Designing a minibinder against a TnsA endonuclease domain

The binder covered a surface of helices, strands and loops on a TnsA endonuclease N-terminal domain-containing protein from Eubacteriales. Hydrophobic side chains there lay among charged ones, and the 92-residue minibinder met them mainly with its first and fourth helices. All structures and binding effects described here were computed, so each is a prediction and none is a measurement.

Target sequence: MEKANLKAREYRFFSQKNQKMICLHSEQALAYARYLEDRLWVAAYEACVPLELTDQIDPWGIRPLYFKTAWVSDFHLVYTDGKQAVRELVRLEDLKKQAIIERLELSRRYWMGVAFSHPVEWKVEVVDYKKSL

Starting binder: DDDDDDDEEEEEEYLFALIRIFRDILLDLLEKIKENNPDDDDEEIEAMIKIVKNPDFVDEILKFVKEGGKDYDDVVEWFKKVYKKLASIEFQ

A model of the two together, with the target as the first chain:
Amino acid sequence: MEKANLKAREYRFFSQKNQKMICLHSEQALAYARYLEDRLWVAAYEACVPLELTDQIDPWGIRPLYFKTAWVSDFHLVYTDGKQAVRELVRLEDLKKQAIIERLELSRRYWMGVAFSHPVEWKVEVVDYKKSL
Amino acid sequence: DDDDDDDEEEEEEYLFALIRIFRDILLDLLEKIKENNPDDDDEEIEAMIKIVKNPDFVDEILKFVKEGGKDYDDVVEWFKKVYKKLASIEFQ
Repeated sequence: MEKANLKAREYRFFSQKNQKMICLHSEQALAYARYLEDRLWVAAYEACVPLELTDQIDPWGIRPLYFKTAWVSDFHLVYTDGKQAVRELVRLEDLKKQAIIERLELSRRYWMGVAFSHPVEWKVEVVDYKKSL
Repeated sequence: DDDDDDDEEEEEEYLFALIRIFRDILLDLLEKIKENNPDDDDEEIEAMIKIVKNPDFVDEILKFVKEGGKDYDDVVEWFKKVYKKLASIEFQ
């Protein structure tokens, strides 16, 4: 979970695929959720997926404070064929921020560890160029 | 304020992580372009996929960056230009 931050905007969205209200914290996440609703190959998804037991992740090159922070991945997907995926959303401009690179690296190391036991594909999605249909 | 920006070893780790992330983003975009244009004979896209898939890609780019005196911001701007060019093909 991102820290509760009163300046973070909440977007409430009813997911048809998940049959429940979900809470999102950016316009990019809202747009991506709508995109997932329209994908025939996506059966279900979860937003704001908490990372657990991050103290088992290789800490090299990541600030120690990051392992004491509660983090969430942006989306976990289940495809219609049962395969699983994680998607971390970025804007292209965010890549200039070293803090964003560290968070992405932490997420990558976490999900690669999970993938040894439970196959899951990890990818970064650049959301600046999503086409609206 | 974070004072780790002068640490050569730490800056090299950020460059390595950046190049790896960009490689994965770039490969995903190239594969999408190929899938969305299956009858397009684009030798340039196939050649780029082979280059990006090479196991040495990240280390070779890191070497060029270090030997060329490029900093982190130079690498980011180069990646953004490459991404925007390819994304315009896929996004069209």

Each variant made one or more replacements in the binder and was compared with the running best, which at first was the starting design.

The first variant was K84F+F91D. Binder K84, in the fourth helix, rested against target L92, and F91, in the terminal loop, against target Y129. The modeled complex suggested that the pair left binding about unchanged. F84 reached both L92 and Y129, while D91 had no steady partner, so one aromatic ring may have stood in for the other.

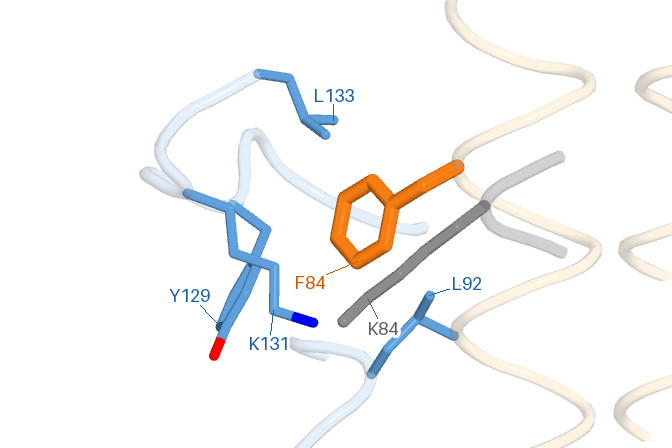
K84F near target L92, Y129, K131 and L133, with the old side chain gray, the new one orange and target residues blue. These views use one predicted model apiece and draw its polar contacts as dashes; a bond that most other predictions lack is treated as absent in the text.

Y72R replaced a fourth-helix tyrosine that hydrogen-bonded to the backbone of target L95 and lay against K96 and Q98. Engagement with the target was predicted to be preserved. The arginine hydrogen-bonded to Q98 instead, suggesting that this position did not strictly need a ring.

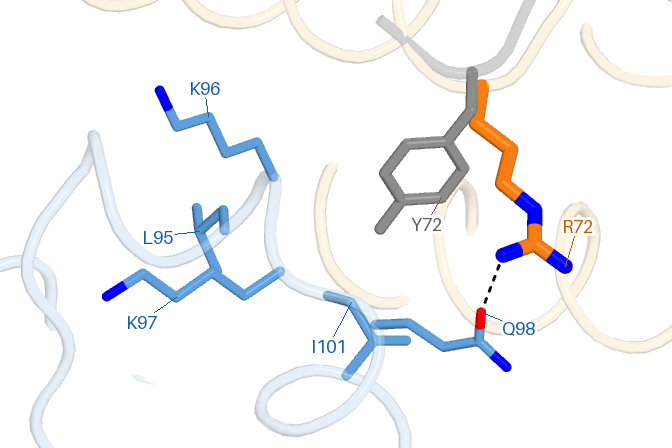
Y72R near target L95, K96, K97, Q98 and I101.

In Y83W+Q92H, the original fourth-helix tyrosine touched target L92, V126 and Y129, while the binder's terminal Q92 had no steady contact. The computed effect was neutral for binding. W83 kept those partners and added S132, and H92 stayed free. The patch apparently accepted either aromatic side chain.

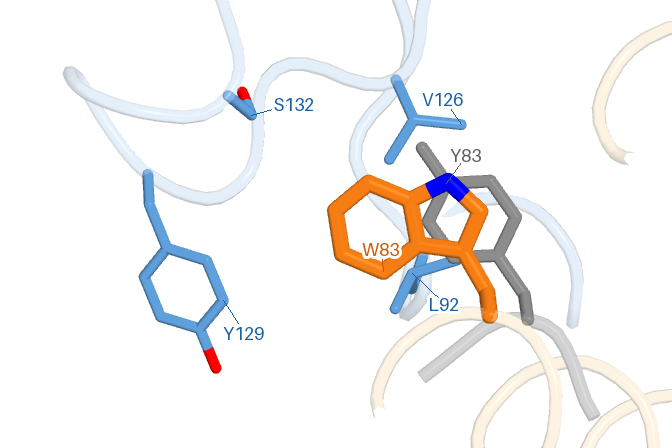
Y83W near target L92, V126, Y129 and S132.

R20F+V76M altered both contacting helices. Binder R20 formed a salt bridge with target E105 and lay against the like-charged R108, while V76 touched target L95 and K96. The running best was predicted to be the better binder by far. The variant could not be placed reliably on the target, so there were no contacts to show which replacement was responsible.

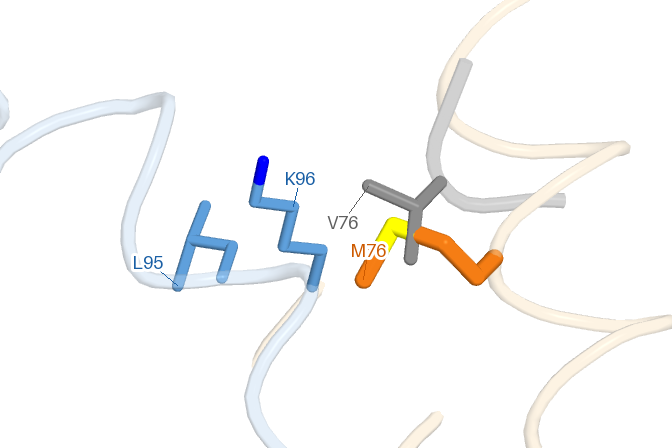
V76M near target L95 and K96.

E9D shortened a first-helix glutamate that only grazed target W60. Modeling suggested no real change in binding. The aspartate just brushed Q98, as might be expected of a position at the edge of the interface.

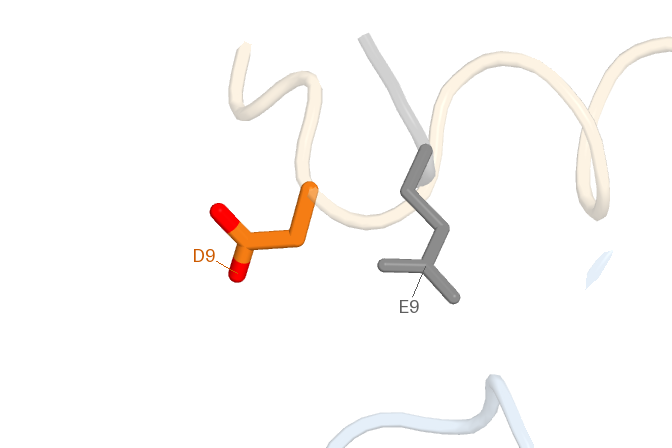
E9D, with the old binder laid onto the new pose and no target residue close enough to draw.

L18W+F91Y changed a first-helix leucine that sat against target I101 and the loop phenylalanine beside target Y129. With both replacements, predicted engagement held steady. W18 kept I101, reached Q98 and hydrogen-bonded to the L95 backbone, but Y91 made only glancing contact and binder K80 lost its salt bridge to target E93. Gains and losses may have canceled.

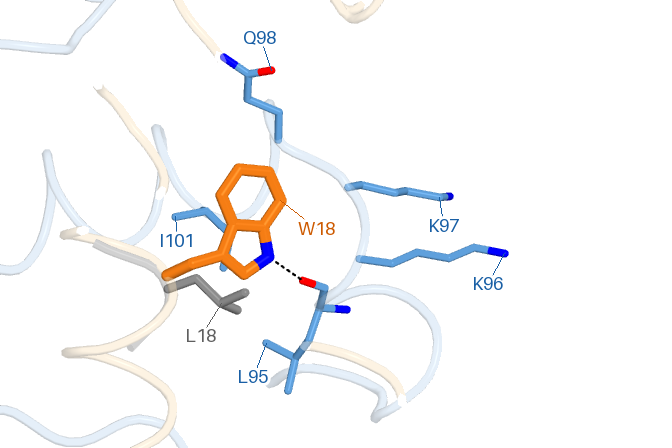
L18W near target L95, K96, K97, Q98 and I101.

V76M was then tried alone, replacing the valine against target L95 and K96. Its predicted effect was neutral. Methionine kept both contacts and extended to L92. This pointed to R20F as the likely cause of the earlier loss, although the two replacements could have interacted.

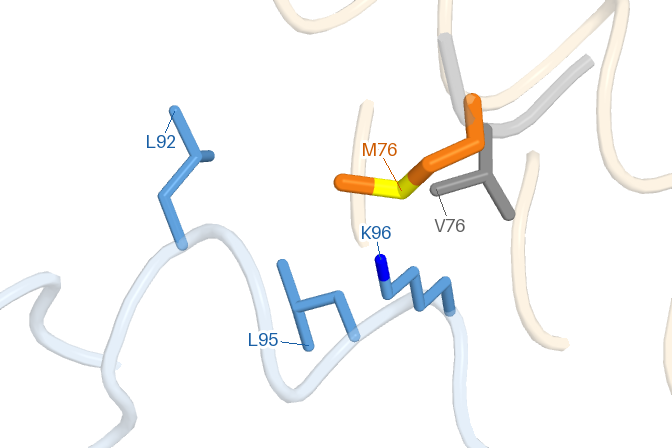
V76M near target L92, L95 and K96.

I21P+F91E replaced a first-helix isoleucine nestled against target I101 and L104, along with the phenylalanine touching target Y129. The running best was expected to bind far better, and the variant had no trustworthy bound structure. Proline was the likelier cause, since it disrupts helical hydrogen bonding and an acidic residue had already been tolerated at 91.

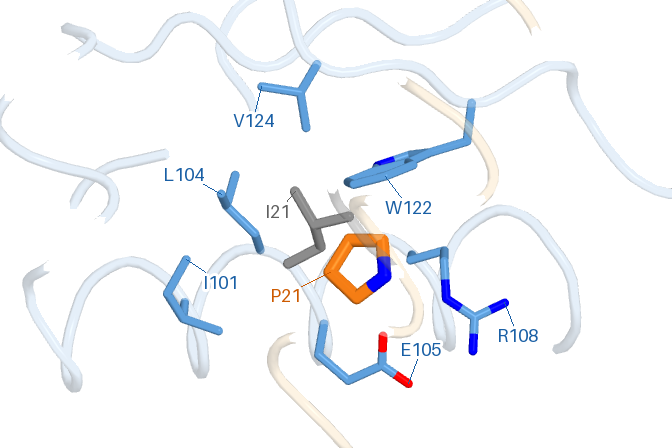
I21P near target I101, L104, E105, R108, W122 and V124.

E9A removed the charge from the glutamate that grazed target W60. The model indicated much the same binding. Alanine made no steady contact, again suggesting that position 9 contributed little. None of the replacements so far was carried forward.

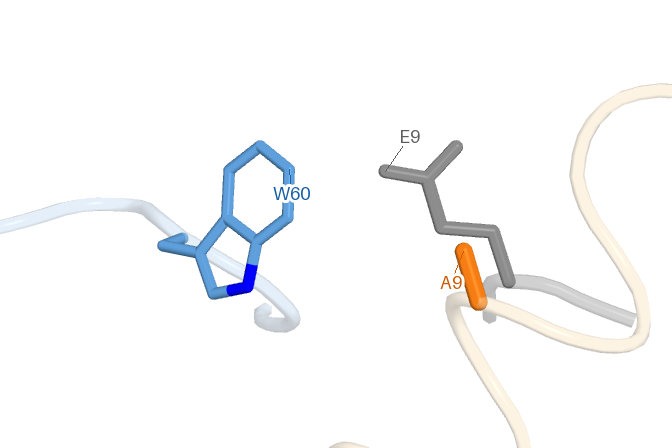
E9A near target W60.

Y14A+R20T shrank two first-helix side chains. Binder Y14 lay against target Q98 and E102 and hydrogen-bonded to the latter, while R20 bridged to E105 beside R108. Engagement was predicted to be enhanced, and this variant became the running best. A14 barely reached Q98, and T20 touched R108 without the charge repulsion. Elsewhere, binder F16 met target W60, and binder D24 met W122 and hydrogen-bonded to the V124 backbone. Smaller side chains may have let the helix settle more closely, though neither replacement could be credited alone. If so, the trouble with R20F was probably its bulk, since threonine also gave up the salt bridge.

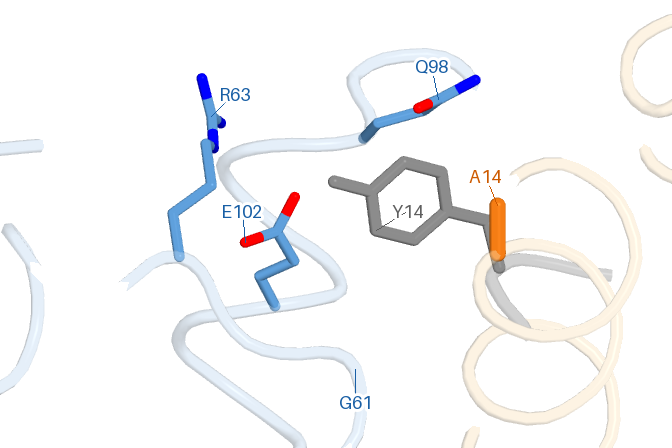
Y14A near target G61, R63, Q98 and E102.

E13Y+I25V also fell in the first helix, where E13 lay against target W60 and G61, and I25 against target V124 and V126. The computed effect was strongly unfavorable for binding. Y13 kept the same loop partners, but the shorter V25 no longer reached V126. Poorer hydrophobic packing was a plausible cause, although the tyrosine may have contributed.

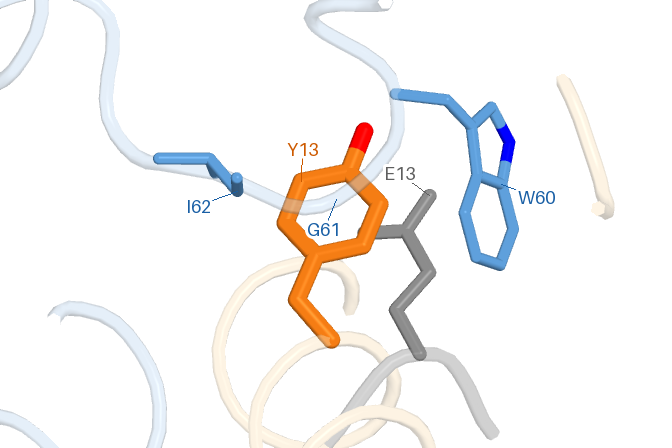
E13Y near target W60, G61 and I62.

E13K reversed the charge of the same residue against target W60 and G61. The running best was predicted to be outperformed, and the replacement was kept. Lysine touched the same residues, so the contacts did not explain the gain. A positive charge may have better suited a surface that included target E102 and E105.

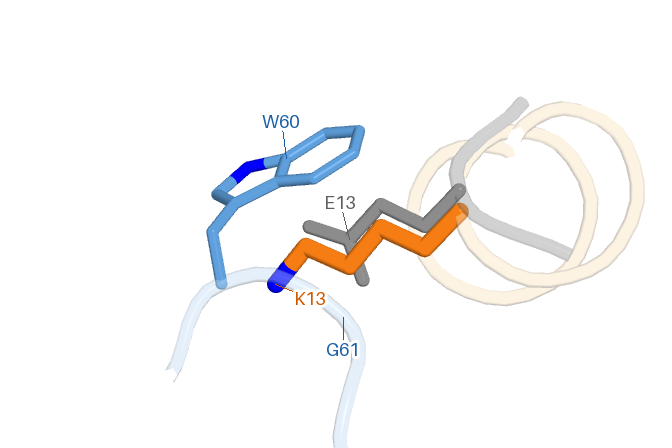
E13K near target W60 and G61.

L18I+K32Q changed the leucine against target I101 and a first-helix lysine that formed a salt bridge with target E125. The modeled complex suggested looser binding, so the pair was dropped. I18 still touched I101, while Q32 traded the salt bridge for a hydrogen bond to K130. The lost charge pair may have mattered, but so might the altered branching at 18.

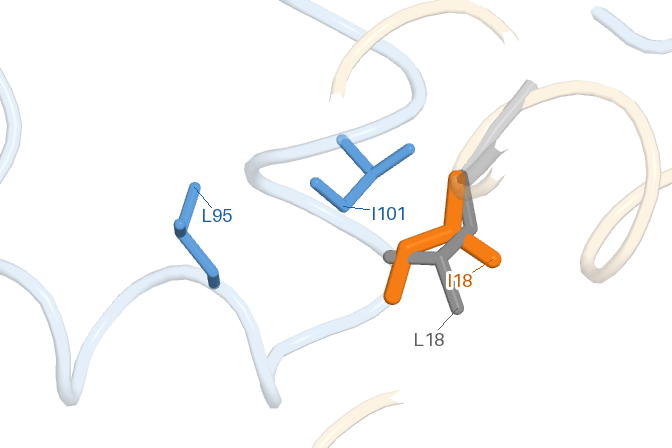
L18I near target L95 and I101.

D5G+A87L involved residues in the first and fourth helices, neither in steady contact with the target. Engagement was expected to be preserved. The new residues found no lasting partners either, which probably explained the lack of effect.

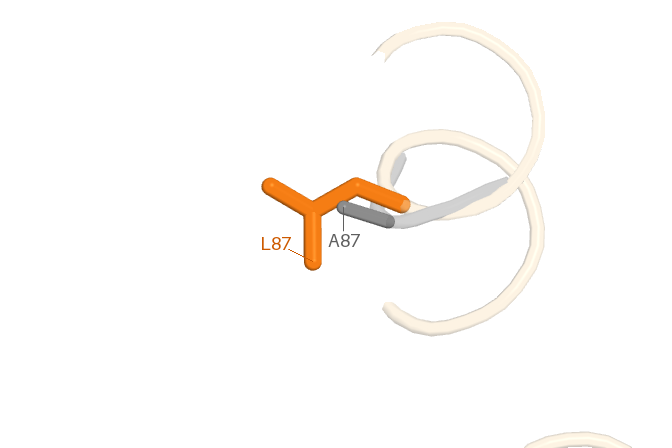
A87L, with no target residue close enough to draw.

K13V replaced the lysine lying against target W60 and G61. The predicted effect was unfavorable, and the lysine stayed. Valine touched the same loop residues, so the contacts again gave no explanation. It lacked the positive charge and is also a poorer helix former, either of which could have counted.

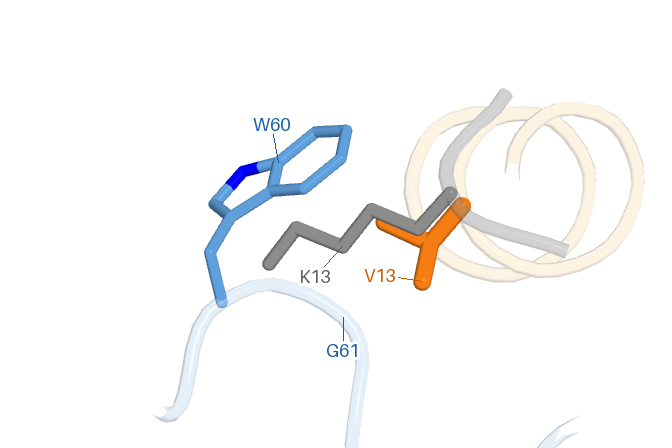
K13V near target W60 and G61.

L29I changed a first-helix leucine with no steady target contact. The variant was predicted to match the running best and, like D5G+A87L, was not kept. Isoleucine also stayed clear of the target, so this conservative exchange presumably had little to act on.

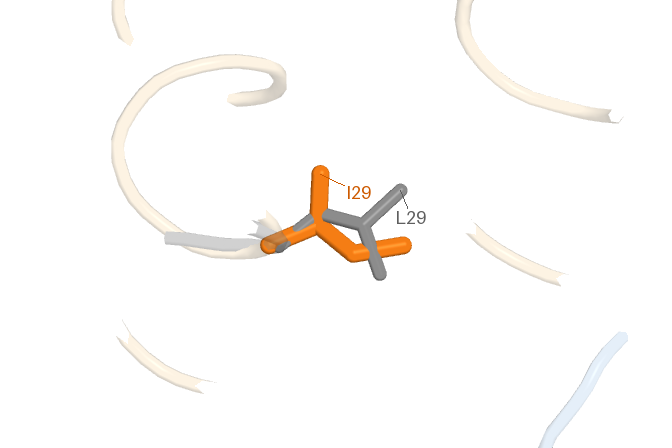
L29I, with no target residue close enough to draw.

A17V+D28H changed two first-helix residues. Binder A17 touched target E105, while D28 formed a salt bridge with target K123 but sat near the like-charged E125. Modeling suggested tighter binding, and the pair was kept. V17 reached G61 as well as E105, and H28 lay against K123 and E125, hydrogen-bonding to the latter. Fuller packing and relief of charge repulsion were both plausible reasons, but their shares could not be separated.

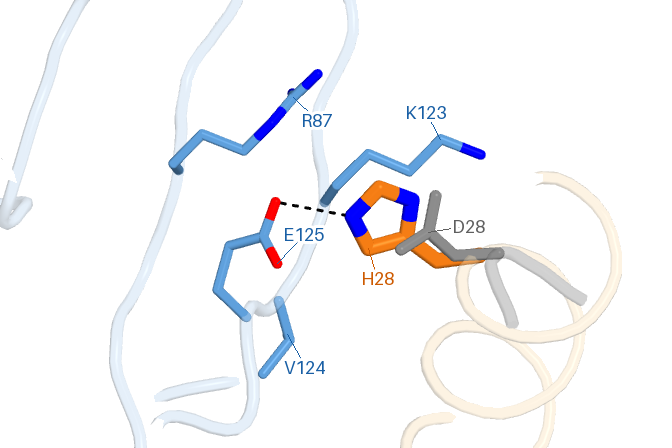
D28H near target R87, K123, V124 and E125.

That variant was the best overall. It carried E13K+Y14A+A17V+R20T+D28H, had a confidently modeled interface and was predicted to bind far better than the starting design.

Final binder: DDDDDDDEEEEEKALFVLITIFRDILLHLLEKIKENNPDDDDEEIEAMIKIVKNPDFVDEILKFVKEGGKDYDDVVEWFKKVYKKLASIEFQ

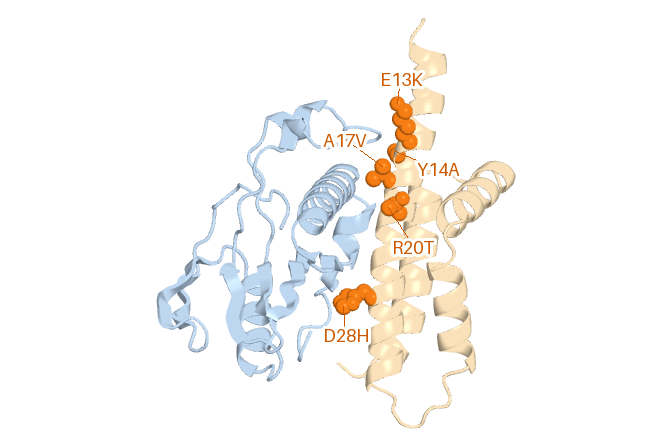
The final complex, with the target pale blue, the binder pale orange and side chains that differ from the start shown as orange spheres.

The predictions favored an unbroken first helix with hydrophobic side chains at binder positions 18, 21, 22 and 25, covering target L95, I101, L104 and V124. At the target's W60 and G61 loop, they favored lysine at 13 over glutamate or valine, with F16 alongside. Small residues at 14 and 20 were favored as a pair, as were valine at 17 and histidine at 28. Along the target's strand, the best design paired binder E31 with K123 and binder K32 with E125. The fourth helix covered target L92, L95, K96, Q98 and V126 and was more permissive, accepting tyrosine or arginine at 72, valine or methionine at 76, and tyrosine or tryptophan at 83.

The predictions argued against proline at 21, a bulky ring at 20, shortening I25 and removing the charge at 32, though each of these warnings came from a paired replacement. Changes at the fringe of the interface or away from it brought no predicted gain.